# Antibody replacements at the N-terminal strand of HPr

The target's N-terminal methionine lay between the heavy and light chains of an antibody Fv, beside a run of strand threonines and a patch of acidic side chains. The target was the phosphocarrier protein HPr from Bacillota. All structures and binding outcomes here were predicted by computer, not measured.

Target: MITTTVTLIFPEGMHARPASELVKLAGKFNSEIRIGQNGKFANAKSILGLMSLGIAGGTPITIECDGQDETEAMEKVSRFLTETA

Starting Fv: VH: QVQLQQSGPELVKPGVSVKISCKASGYTFTSNRIYWVKQRPGQGLEWIGWIFYNNGNTKYNEKFKGKATLTADTSSSTASMQLSSLTSEDSAVYFCARRGFSDSDYWGQGTSVTVSS VL: DIVLTQSPASLAVSLGQRATISCRASESIFYVGFLNLNWYQQKPGQPPKLLIYRISDLASGIPARFSGSGSRTDFTLTINPVEADDVATYYCQQYNDGRYTFGSGTKLEIK

Numbering is sequential along each chain. Antibody residues are marked heavy or light, and the others belong to HPr. Each mutant was made from the template, the best design up to that point, and compared with it.

## 1. Heavy N32Y + R33L + F52E

Heavy N32 hydrogen-bonded to E32, heavy R33 formed salt bridges with D66 and E70, and heavy F52 rested against D66 and G67. The mutant ranked far worse than the template and had no reliable pose. Removing a positive charge and adding a negative one probably suited this acidic patch poorly.

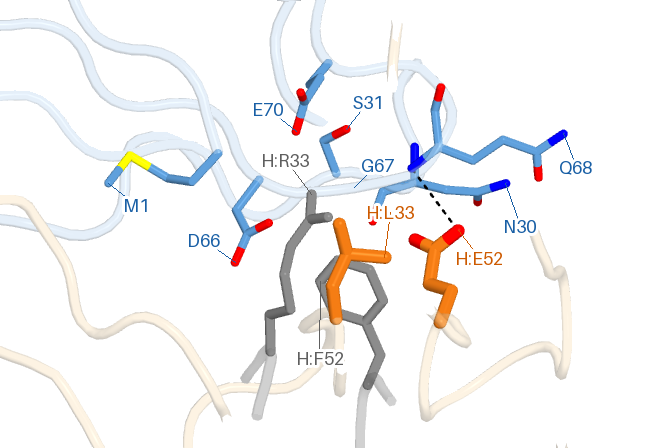
Heavy R33L + F52E near target D66, G67, Q68 and E70, with old side chains gray, new ones orange and target residues blue. Each close-up shows one of several predicted models, with close polar atoms joined by dashes; the discussion ignores those that don't recur across predictions.

## 2. Heavy T30P + S31D + S102Y

Heavy T30 grazed R34, heavy S31 hydrogen-bonded to D66, and heavy S102 hydrogen-bonded to T3 and E64. These replacements scored far below the template, and the antibody's placement became uncertain. Aspartate may have repelled D66, and tyrosine may have been too large for the serine's space.

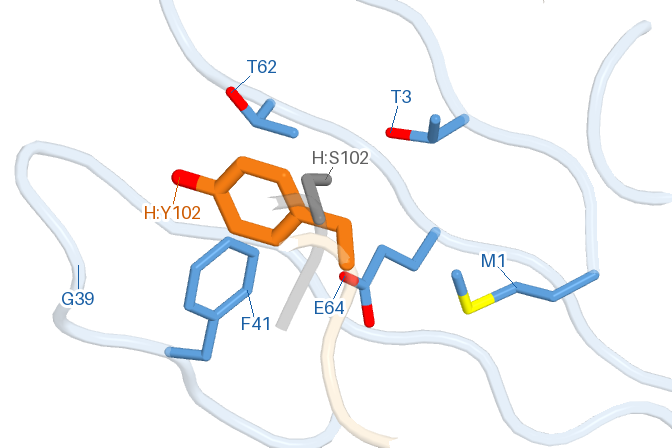
Heavy S102Y with target T3, F41, T62 and E64.

## 3. Heavy N57D + F101V + light Y95W

Heavy N57 touched Q68, while heavy F101 lay across a surface including R34, F41, T62 and E64. Light Y95 contacted M1 and I2 and hydrogen-bonded to E70. A much weaker binder was predicted, with no dependable pose. Valine probably covered too little of the sheet, and tryptophan lacked the hydroxyl for E70.

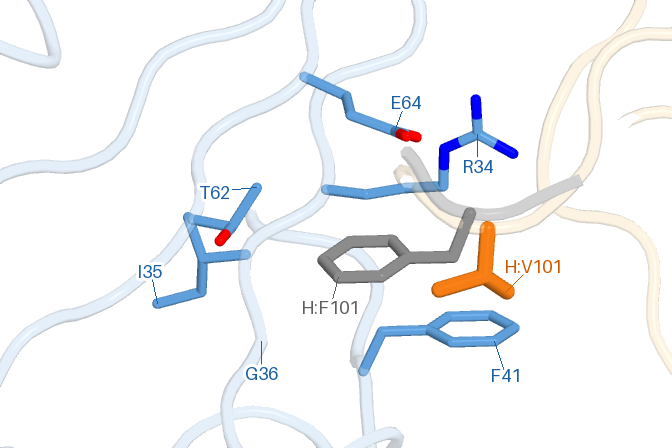
Heavy F101V laid onto the template's pose, with target R34, F41, T62 and E64.

## 4. Heavy S31R + N32S + light Y95K

The three old residues hydrogen-bonded to D66, E32 and E70, respectively. The mutant ranked far worse and could not be placed with confidence. Extra positive charge apparently did not make up for disturbing these bonds and removing the ring against M1 and I2.

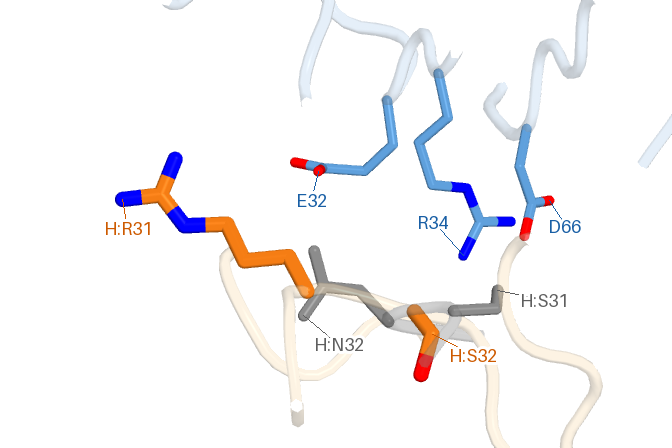
Heavy S31R + N32S laid onto the template's pose, with target E32, R34 and D66.

## 5. Heavy N32V + S102I

Heavy N32 made its hydrogen bond to E32, and heavy S102 bonded to T3 and E64. The pair scored far below the template, leaving no trustworthy pose. Neither new side chain could form hydrogen bonds, and branched isoleucine may also have crowded E64.

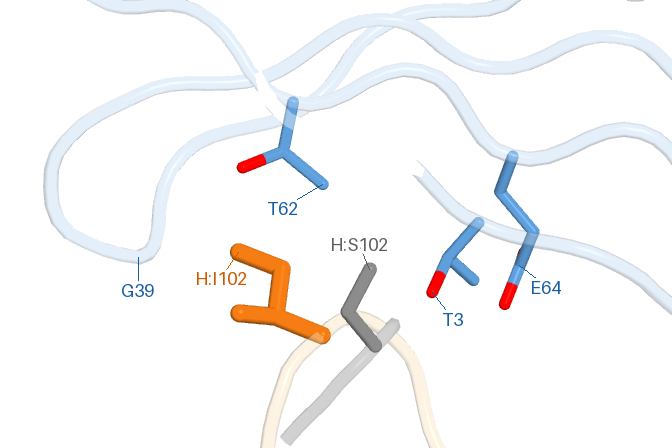
Heavy S102I with target T3, G39, T62 and E64.

## 6. Heavy S31N + S102G + light G33F

Heavy S31 hydrogen-bonded to D66 and heavy S102 to T3 and E64, whereas light G33 had no stable contact. This mutant was expected to be a stronger binder and became the template.

The antibody shifted on the target. Light F33 packed against helix residues T71 and M74, heavy G102 kept the backbone hydrogen bond to E64, and heavy N31 only brushed N30. Heavy F52 and heavy N55 reached Q68, and heavy F101 reached M1, while heavy N32 lost E32. Glycine may have allowed a close approach that tyrosine and isoleucine blocked, but its effect could not be separated from those of the other replacements.

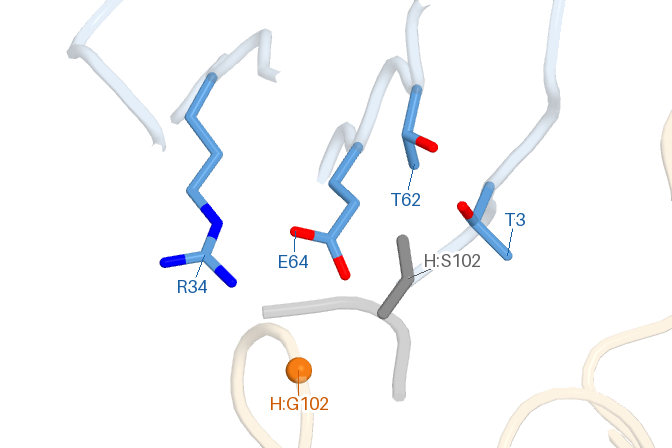
Heavy S102G with target T3, R34, T62 and E64.

## 7. Heavy G100Q + F101I + light N36H

Heavy G100 grazed M1, and light N36 hydrogen-bonded to the M1 backbone. Heavy F101 now covered M1, E32 to R34, and E64 to D66. The mutant ranked far worse, with its pose unresolved. Isoleucine probably could not match the broad aromatic face, and the two enlarged residues may have crowded M1.

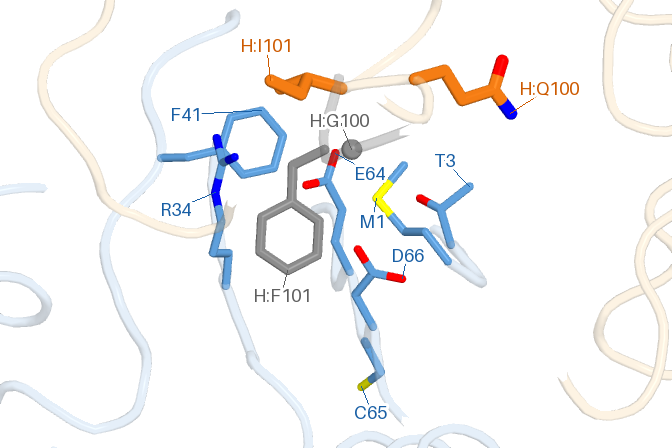
Heavy G100Q + F101I with target M1, R34, E64 and D66.

## 8. Heavy R33K + light F34Y

Heavy R33 still formed salt bridges with D66 and E70, but light F34 no longer held a steady contact. The mutant scored above the template, and both replacements were carried forward.

Light Y34 settled against I2 and M74, and light L35 and light N36 gained hydrogen bonds to the T3 backbone. Heavy K33 only skimmed M1 and E70, so the salt bridges were dispensable here. Closer pairing of light CDR1 with the N-terminal strand plausibly outweighed their loss.

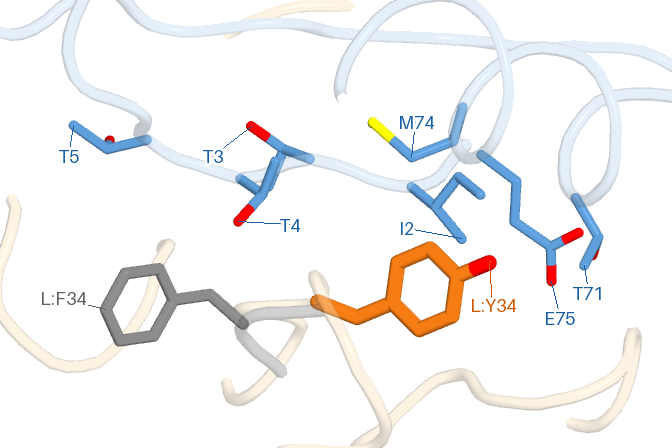
Light F34Y with target I2, T3, T4 and M74.

## 9. Heavy K33S + light F33M + Y95F

Heavy K33 had only glancing contacts, and light F33 now lay against T4 and made a backbone hydrogen bond to it. Light Y95 held M1, I2 and E70. The result was expected to be a far weaker binder, and no convincing pose emerged. Losing the hydroxyl that bonded to E70 was one possible cause.

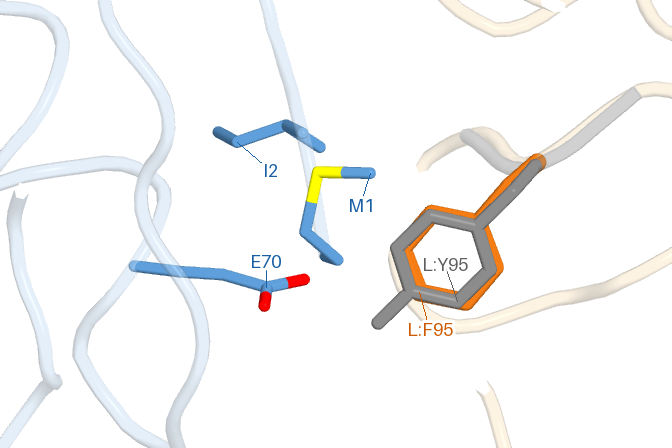
Light Y95F laid onto the template's pose, with target M1, I2 and E70.

## 10. Heavy F52Y + light F30I + Y31L

Heavy F52 rested on G67 and Q68, while neither light F30 nor light Y31 touched HPr consistently. The mutant ranked better and became the template. Heavy Y52 kept the same partners, and both light positions remained without stable contacts, so the contacts did not explain the gain.

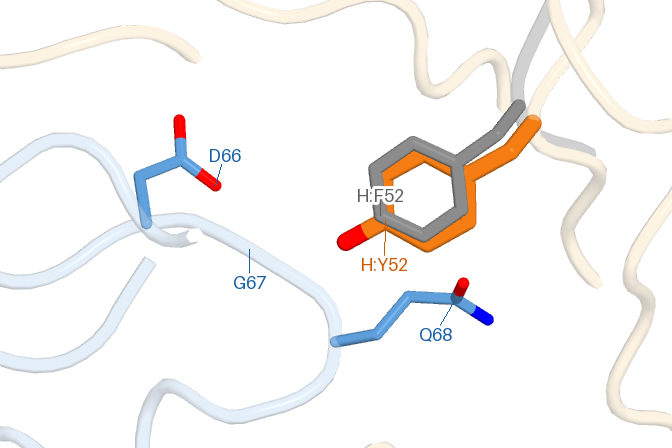
Heavy F52Y with target D66, G67 and Q68.

## 11. Light Y34F + Y95H

Light Y34 contacted I2 and M74, and light Y95 covered M1 and I2 while bonding to E70. Replacing both scored far below the template and gave no reliable placement. The shorter histidine may have failed to span from M1 to E70, and the hydroxyl of light Y34 may also have mattered.

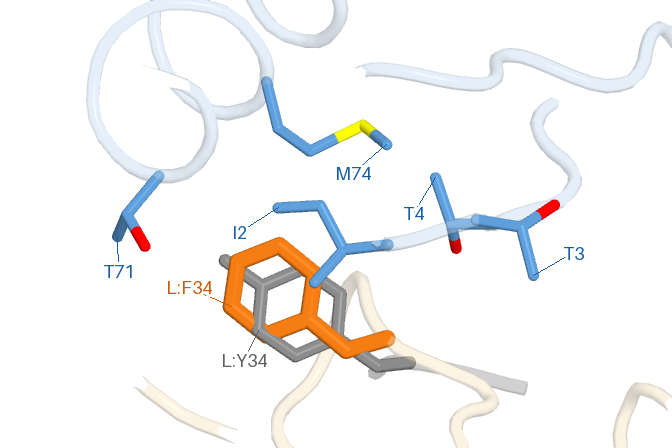
Light Y34F with target I2, T4, T71 and M74.

## 12. Heavy Y52F + light F33G + L35I

Heavy Y52 touched G67 and Q68, and light F33 touched T4. Light L35 paired with the T3 backbone and lay against T4 and T5. This mutant ranked worse.

Heavy F52 kept both partners, and the two light positions kept their backbone bonds. However, light G33 no longer packed against T4, and light I35 exchanged T5 for T3. Light N36 lost I2 and T3, and light R54 lost a salt bridge with E64. The old side chains probably helped seat the loop along the strand.

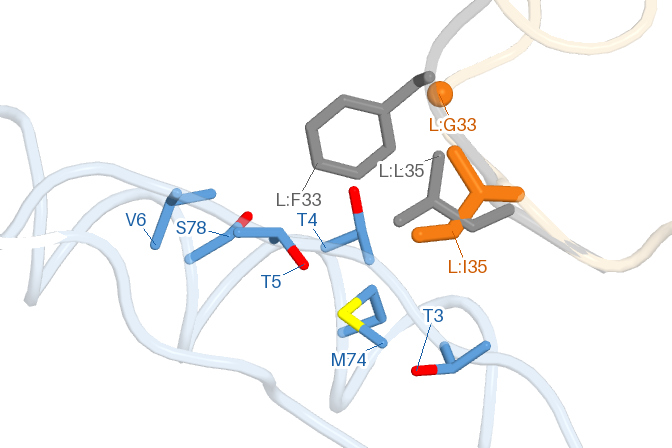
Light F33G + L35I with target T3, T4, T5 and M74.

## 13. Light F33L + Y95N

Light F33 lay on T4, and light Y95 engaged M1, I2 and E70. The prediction was for a much weaker binder.

Light L33 retained only its backbone bond. Light N95 contacted M1 and paired with its backbone but lost I2 and E70. Heavy CDR2 also lost its packing against G67 and Q68. New contacts, including a salt bridge from heavy K33 to D66, apparently could not compensate.

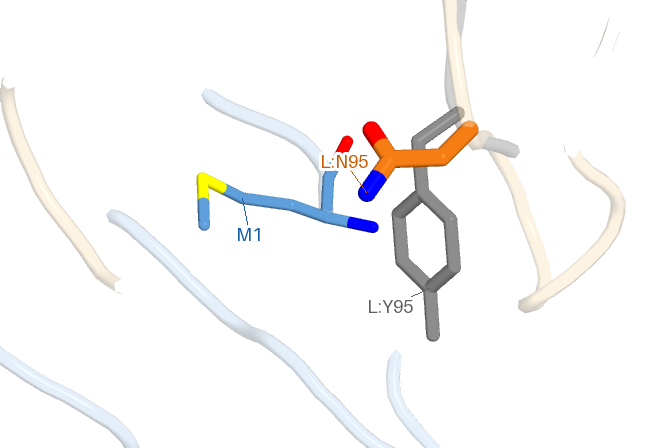
Light Y95N beside target M1, with the template laid onto the mutant's pose.

## 14. Heavy T30S + N31R + light R54L

Heavy T30 brushed E32, and heavy N31 brushed E32 and D66. Light R54 lay against T3 and T62 and formed the salt bridge with E64. The mutant scored far below the template, with no dependable pose. Losing that bridge was a plausible cause, although arginine at heavy 31 had also appeared in mutant 4.

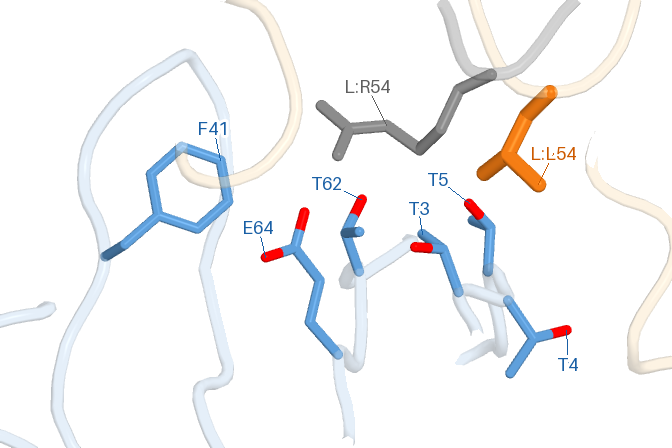
Light R54L with target T3, T5, T62 and E64.

## 15. Light F33D + Y34R + N36Y

Light F33 contacted T4, light Y34 contacted I2 and M74, and light N36 hydrogen-bonded to the backbone of M1 and T3. The mutant ranked far worse, and its position on HPr was uncertain. Charged residues probably suited the largely nonpolar contacts poorly, and tyrosine was unlikely to reproduce the compact amide's bonds.

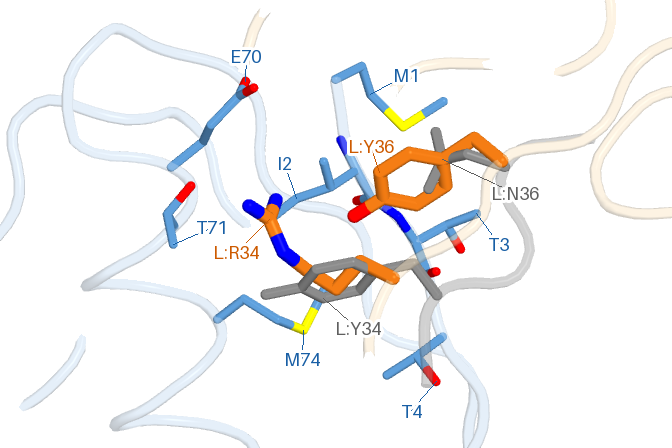
Light Y34R + N36Y laid onto the template's pose, with target M1, I2, T3 and M74.

## The final design and what HPr wanted

Mutant 10 was the best design and ranked far better than the start, with a confidently predicted interface. It carried heavy S31N + R33K + F52Y + S102G and light F30I + Y31L + G33F + F34Y.

Final Fv: VH: QVQLQQSGPELVKPGVSVKISCKASGYTFTNNKIYWVKQRPGQGLEWIGWIYYNNGNTKYNEKFKGKATLTADTSSSTASMQLSSLTSEDSAVYFCARRGFGDSDYWGQGTSVTVSS VL: DIVLTQSPASLAVSLGQRATISCRASESIILVFYLNLNWYQQKPGQPPKLLIYRISDLASGIPARFSGSGSRTDFTLTINPVEADDVATYYCQQYNDGRYTFGSGTKLEIK

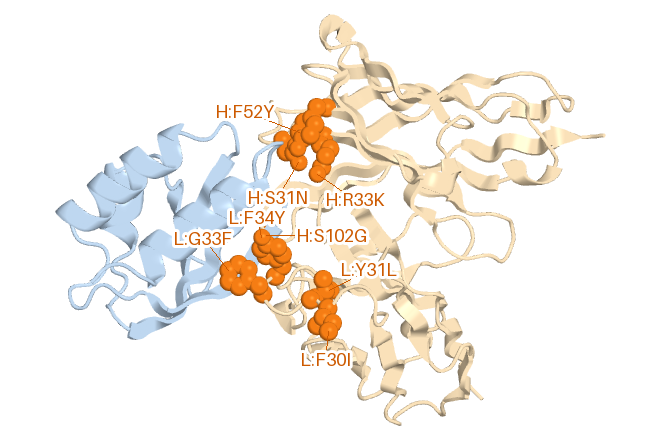
The final complex, with HPr pale blue, the antibody pale orange and side chains that differ from the start as orange spheres.

Every mutant combined replacements, so preferences at single positions remained inferences. The predictions favored a light CDR1 lying along the N-terminal strand, with phenylalanine at light 33 against T4 and tyrosine at light 34 against I2 and M74. Leucine at light 35 and a small amide at light 36 bonded to the target backbone. Nearby, light Y95 supplied a ring for M1 and I2 and a hydroxyl for E70, while light R54 supplied a positive charge for E64.

On the heavy chain, the favored arrangement had a broad aromatic side chain at 101, glycine at 102, a ring at 52 over G67 and Q68, and asparagines at 55 and 57 bonding to Q68. The predictions went against mutants that replaced light Y95, light N36, light R54 or heavy F101, put bulk at heavy 102, removed the ring at light 33, or added acidic residues facing the region from D66 to E70.